The target is a HicB family protein from Bacillota, possibly a single domain of it. Its binding site combines an exposed strand surface, a helix face and several loops.

Target sequence: MMKLFYPAVFEKEEDGRYFVYFPDIEGCNTQGDTIDQAYEMAFDALGLVLSHYKDNNIEIPTPSEPKSIELSDNQVAVIVQFDMLEYQKKYESKAVKKTLTIPSWLNELAIEQNINFSQVLQDALMNKVNM

Starting nanobody (VHH): QVQLQESGGGLVQPGGSLRLSCAASGFTFPTAAMSWVRQAPGEGREWVSTIFATPGGSYYADSVKGRFTIARDNVKNTLYLLMDSLKSDDTAVYYCARFPSGKSPRSYWGQGTQVTVSS

Backbone model:
């Protein structure tokens, strides 16, 4: 639902670095010095580009099947996850204040039990948005 | 036939500026995402920047962020790279590129333009 899996093409360069592009996401390019770094860069690039799509109401492309992608001898397909909610939590974690009303009896009980109102609300909201 | 032709390269002193251009033809340029990629002798390609077809949509490699600006002119079908505060590490052949997508299954590259930043 909030998770999509896109094939990325990792192309090994003459100097051993990896150039990366996503066949389904035009212009989503990056690179890495090692395959591990290239994956990290690809994950970040995918998140940035697809977040831009969402911010501008651009339809998120449907991922291709990995085996439908033609590869040359110096290329490999690597599956990269996009999770919009995890991306937002990483980069948009600014707390906001909300003023709410609850029954006084409930407020008194929660205070007596040292309940963290913000944490309870956050957990409940996460459940409601289908985390 | 898709054609991409870069121009505007040259020799510049450190701290100097250049503007690269890429004339595009053979495809619907206004709806395409376009990229700049550079390559120094004996090294692999280094992605520099990408601009989307939508206004305000561009992003940059960390090595050039704050110094380079990618722009496009959809009336002239021309891609630009405005390079400021140039360093010796920016010496490379700069390519205008369009990478594969569902609408364009193969990559297209220009012939490149040489940028040399002398120390």

Numbering runs sequentially along each chain rather than following an antibody scheme. All structures and binding effects here are predictions, not experimental results.

At the start, the binder's CDR2 meets target Gly27 and the helix bearing Val49 and His52. CDR1 and CDR3 converge on target Glu26, while framework Arg45 and Trp47 lie against the strands.

Q: What does S101A+S104G do in CDR3?

A: It ranks higher and becomes the working design. Binder Ala101 keeps serine's contact with target Glu26 and adds Asp24, while position 104 has no lasting contact either way. Binder Tyr59 moves its hydrogen bonding from the target backbone to His52. Better loop packing may help, but neither edit is tested alone.

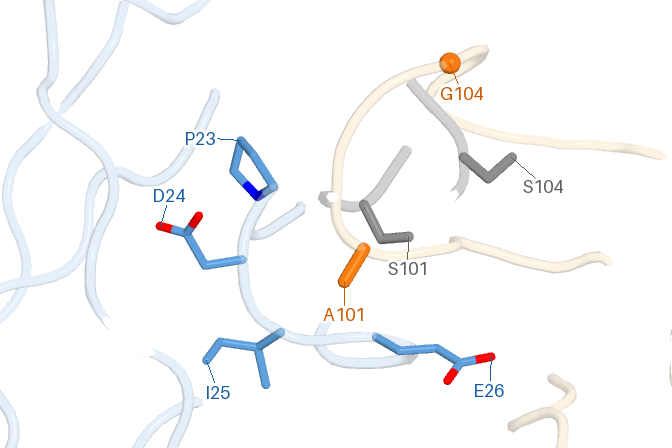
S101A+S104G near target Asp24 and Glu26, with old side chains gray, new ones orange and target residues blue. In every panel, a dashed line is a polar contact in that particular model; the text goes by what most predictions agree on, which may be fewer bonds.

Q: How does A32H+Y59E fare?

A: It ranks lower. Binder His32 rests against target Glu26, but binder Arg98 loses its salt bridge there. Binder Glu59 still meets target Leu48, without tyrosine's packing and hydrogen bond to His52. Either loss could matter.

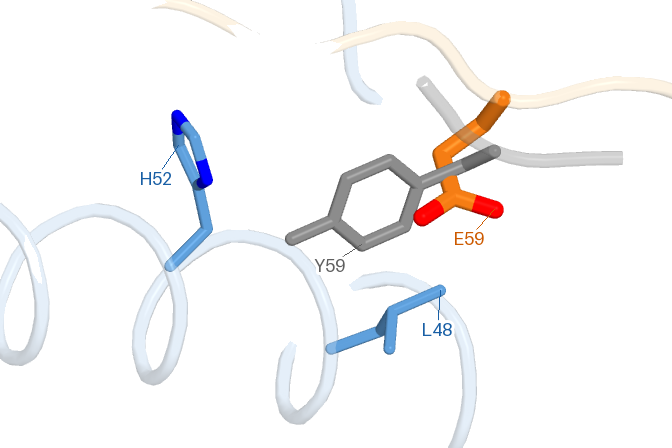
Y59E beside target Leu48 and His52.

Q: What about A33R in CDR1?

A: The calculation strongly disfavors it. Binder Ala33 nestles against target Glu26 and hydrogen-bonds to it through its backbone. With arginine, no reliable complex is predicted, suggesting too little room despite the complementary charge.

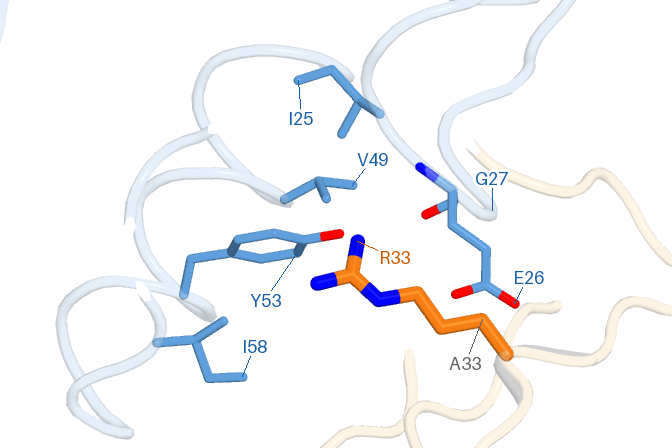
A33R overlaid on the earlier pose, near target Glu26 and Gly27.

Q: What follows from T54N+G57T in CDR2?

A: This variant ranks lower. Binder Thr54 hydrogen-bonds to target His52 and touches Asn56 and Ile58, whereas asparagine only grazes Ile58. Binder Thr57 gains contact with target His52, but binder Tyr59 loses its hydrogen bond there, apparently a poor trade overall.

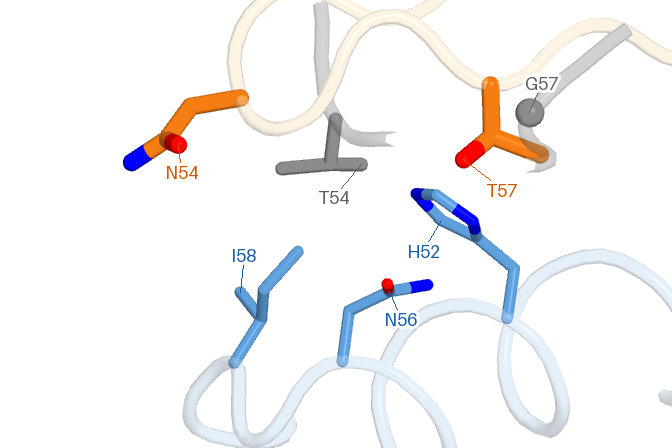
T54N+G57T with target His52, Asn56 and Ile58.

Q: Where does A32K+F52S rank?

A: Far lower. Binder Ala32 only brushes target Glu26, while binder Phe52 covers target Gly27, Val49 and His52. The variant cannot be placed reliably, perhaps because serine leaves that patch uncovered, though the lysine may contribute.

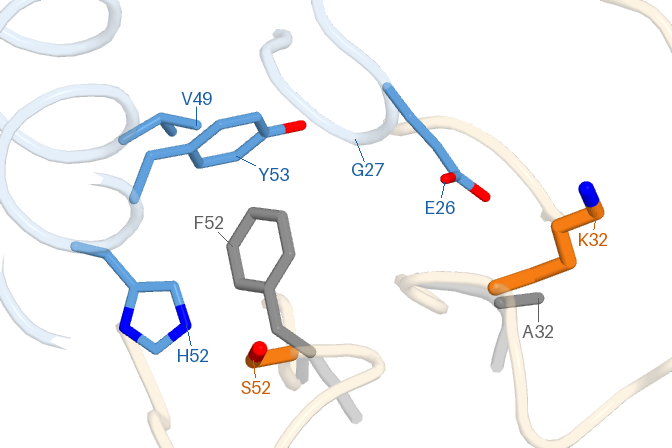
A32K+F52S overlaid on the earlier pose, near target Glu26, Val49 and His52.

Q: How does A32Y+F52N compare with the working design?

A: It is strongly disfavored, and its binding arrangement is uncertain. A small polar group again replaces the binder's Phe52 ring, hinting at a need for hydrophobic packing, but position 32 also changes.

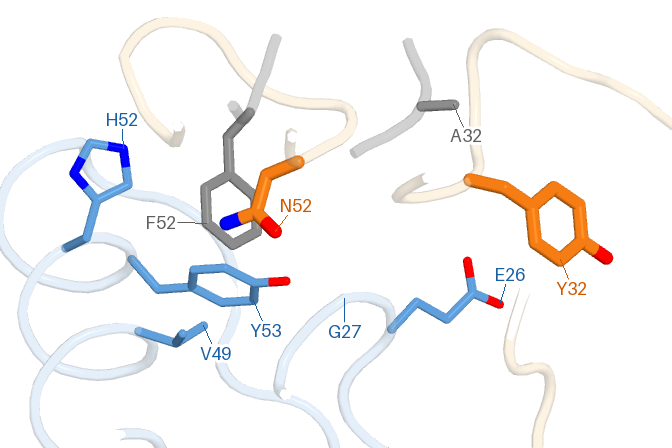
A32Y+F52N near target Glu26, Val49 and His52.

Q: What happens with F52L+F99R?

A: The calculation favors it, and both edits join the working design. Binder Leu52 covers the same target residues as phenylalanine, so an aromatic ring seems unnecessary. In CDR3, Arg99 trades contacts with target Phe19, Gly27 and Asn29 for packing and a hydrogen bond with Tyr21, which suit its long, polar-tipped side chain.

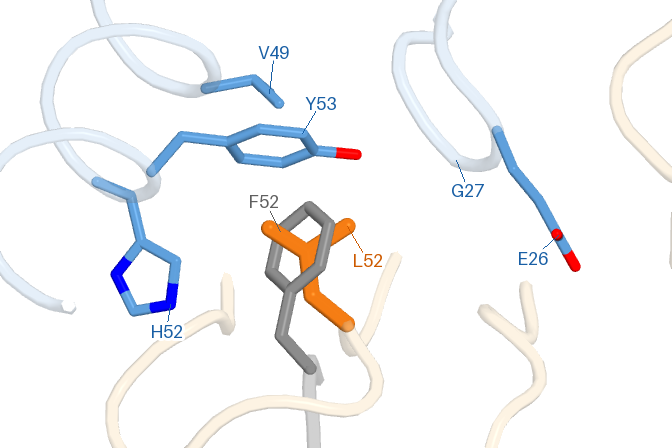
F52L beside target Gly27, Val49 and His52.

Q: What does R99T+G102E do?

A: It ranks lower. Binder Thr99 makes a backbone hydrogen bond to target Gly27 but gives up Tyr21. Binder Glu102 preserves glycine's backbone bond to target Pro23, so the visible loss is mainly at 99, although either edit could be responsible.

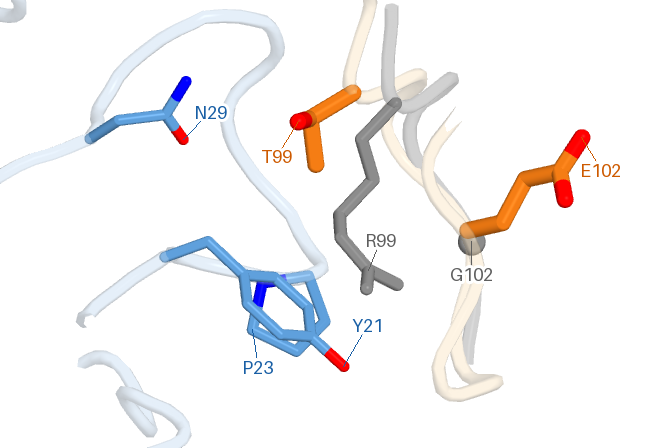
R99T+G102E with target Tyr21, Pro23 and Asn29.

Q: How does L52R+R99H fare?

A: It ranks far lower, yielding no dependable complex. Arginine brings bulk and charge to the binder position facing target Val49, while histidine replaces the side chain that reaches target Tyr21. Both are plausible costs.

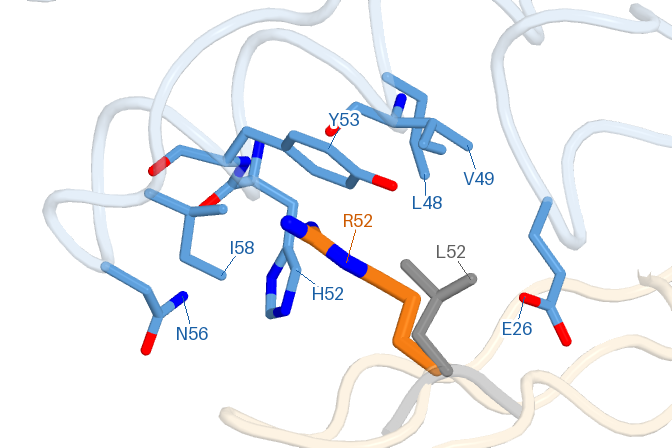
L52R overlaid on the earlier pose, near target Val49 and His52.

Q: What about R99L alone?

A: The calculation disfavors it. Binder Leu99 lies against target Phe19 and Asn29 and bonds to the Gly27 backbone, much as phenylalanine does, but lacks the Tyr21 contact. This isolates a preference for arginine over leucine, probably owing to its reach and hydrogen bonding.

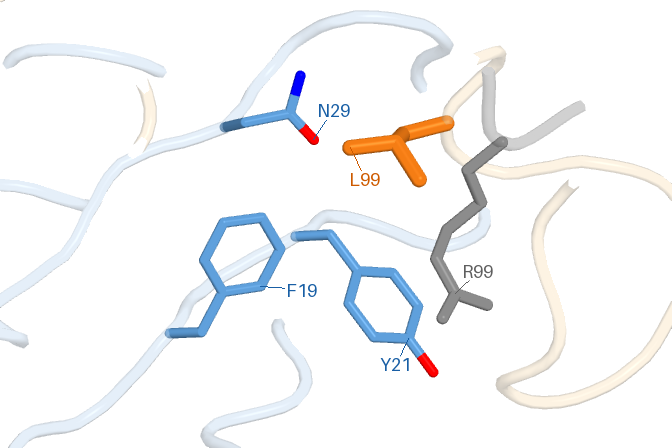
R99L among target Phe19, Tyr21 and Asn29.

Q: Where does G57N+G102F rank?

A: Far below the working design. Binder Asn57 gains a hydrogen bond to target His52, but binder Phe102 loses the backbone bond to target Pro23, and the nanobody shifts. A bulky ring may not fit where glycine approaches so closely.

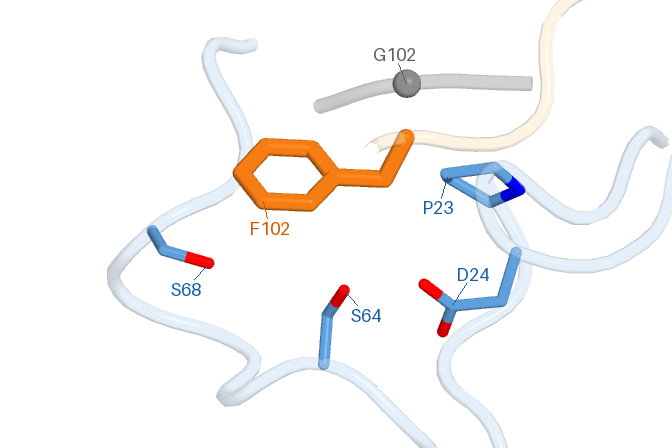
G102F near target Pro23 and Asp24.

Q: What follows from Y59F+R98K?

A: This variant is strongly disfavored. In the working design, binder Tyr59 is again hydrogen-bonded to the target backbone at Gly27 and Asn29. Phenylalanine still touches target Leu48 but has no hydroxyl for those bonds. Binder Lys98 keeps the salt bridge to target Glu26, making the hydroxyl the likelier, though unproven, cause.

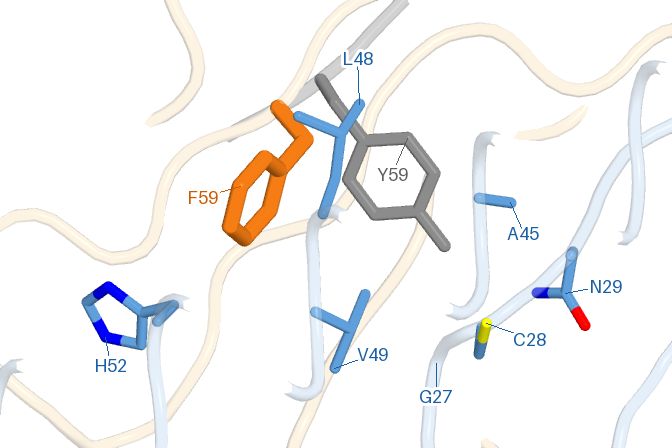
Y59F with target Gly27, Asn29 and Leu48.

Q: What does G56Y do in CDR2?

A: It ranks lower. Like glycine, the tyrosine only skims target His52, so its own contacts explain little. Binder Thr54 loses its hydrogen bond to that histidine, possibly because replacing glycine alters the loop.

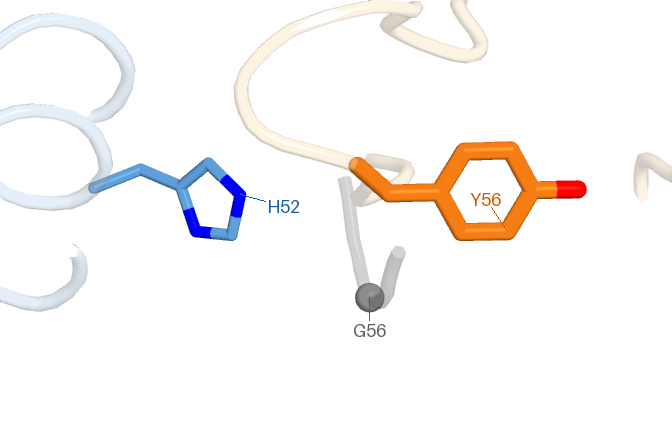
G56Y near target His52, with the old binder overlaid on the new pose.

Q: How does L52N fare alone?

A: The calculation strongly disfavors it and finds no convincing placement. Asparagine is about leucine's size but polar, which suggests that the patch around target Gly27 and Val49 needs a hydrophobic partner.

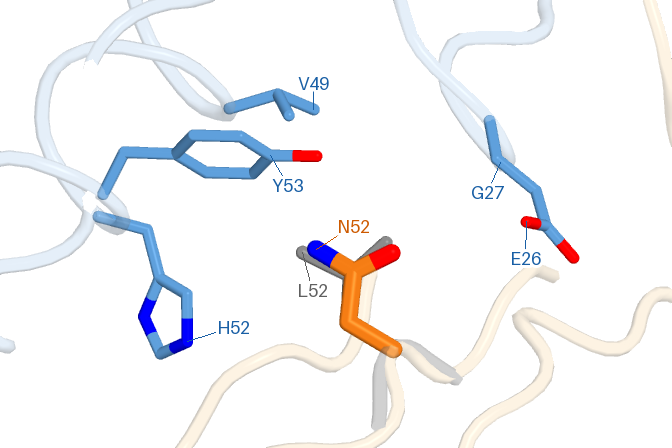
L52N overlaid on the earlier pose, near target Gly27, Val49 and His52.

Q: What happens with A32R+G102L?

A: It ranks far lower. Binder Arg32 gains a salt bridge to target Glu26, but the nanobody moves, and binder Leu102 meets target Glu11 instead of bonding to Pro23. The new charge pair apparently cannot offset that rearrangement.

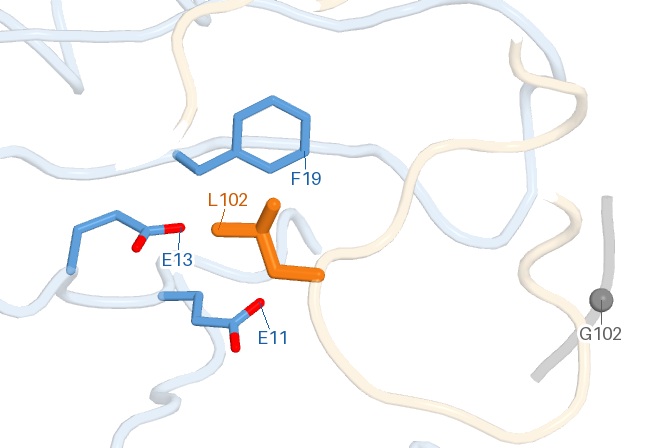
G102L near target Glu11, Glu13 and Phe19, with the old binder overlaid on the new pose.

Q: What about T50H+A101L?

A: It is strongly disfavored, with no trustworthy bound structure. Binder Thr50 sits against target Gly27 and hydrogen-bonds to Asn29, while binder Ala101 now lightly touches the target loop around Asp24. Both replacements are larger, so crowding at either position is plausible.

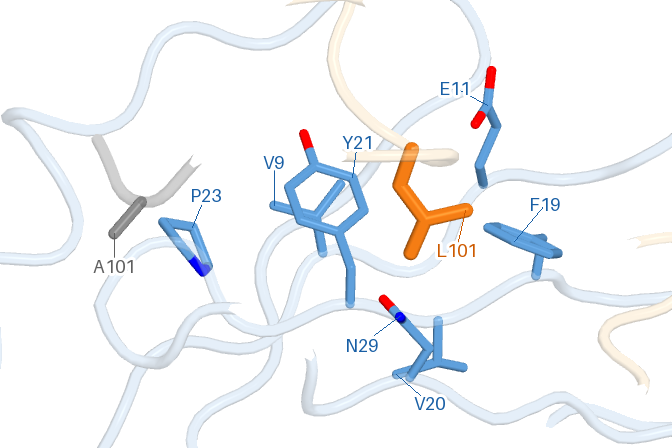
A101L overlaid on the earlier pose, near target Phe19, Tyr21 and Pro23.

Q: What does K103L do in CDR3?

A: It ranks higher and is carried forward. Like lysine, binder Leu103 contacts target Ser68 and Ile69 and forms a backbone hydrogen bond with Glu70. Binder Arg45 also gains a backbone hydrogen bond to target Gln31. The local partners are unchanged, but an uncharged hydrophobic side chain may suit the isoleucine better.

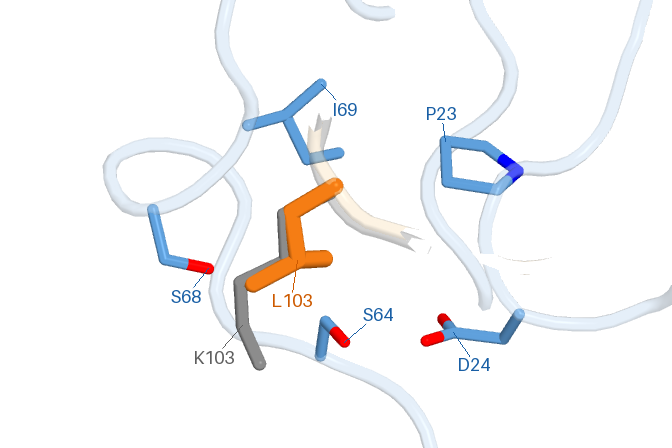
K103L beside target Ser68 and Ile69.

Q: Where does T54I+R99F rank?

A: Below the working design. Binder Ile54 adds target His52 and Tyr53 to threonine's contacts, while binder Phe99 leaves target Tyr21 for Phe19 and Asn29. The result fits the preference seen with R99L, although the isoleucine's own effect is unknown.

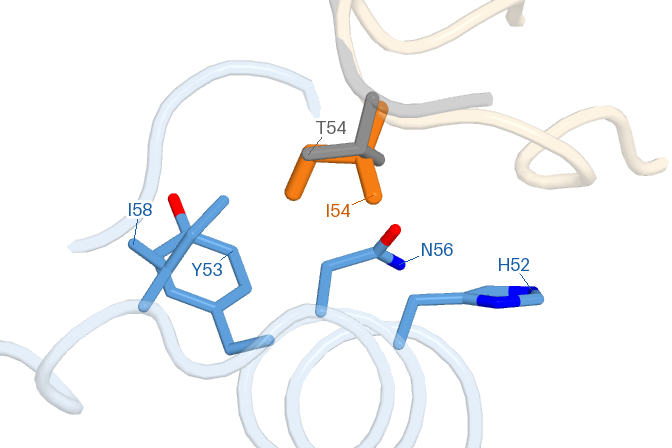
T54I with target His52, Tyr53, Asn56 and Ile58.

The best design overall carries F52L+F99R+S101A+K103L+S104G and ranks far higher than the start, with a confidently predicted interface.

Final sequence: QVQLQESGGGLVQPGGSLRLSCAASGFTFPTAAMSWVRQAPGEGREWVSTILATPGGSYYADSVKGRFTIARDNVKNTLYLLMDSLKSDDTAVYYCARRPAGLGPRSYWGQGTQVTVSS

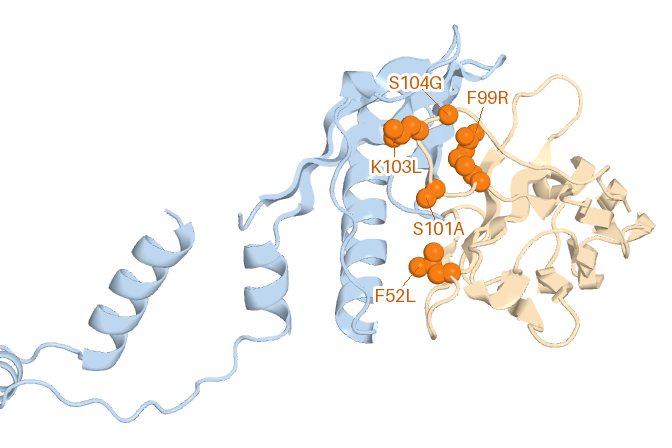
The final complex, with the target pale blue, the binder pale orange and side chains that differ from the start as orange spheres.

Against this target, the predictions favor a hydrophobic residue at binder position 52, facing target Gly27 and Val49, and tyrosine at 59, probably for its bonds to the target backbone. In CDR3, they favor Arg99 against target Tyr21 and Leu103 against target Ile69, with binder Arg98 retained opposite target Glu26. The unedited framework also carries the modelled interface: binder Arg45 pairs with target Glu11 and Glu13, and binder Trp47 covers target Phe19 and Asn29.

The predictions also favor keeping the binder's small Ala33 and Gly56 and, on weaker evidence from paired edits, Thr50, Ala101 and Gly102. They argue against polar or charged residues at binder position 52, and against bulk where the loops press close to the target.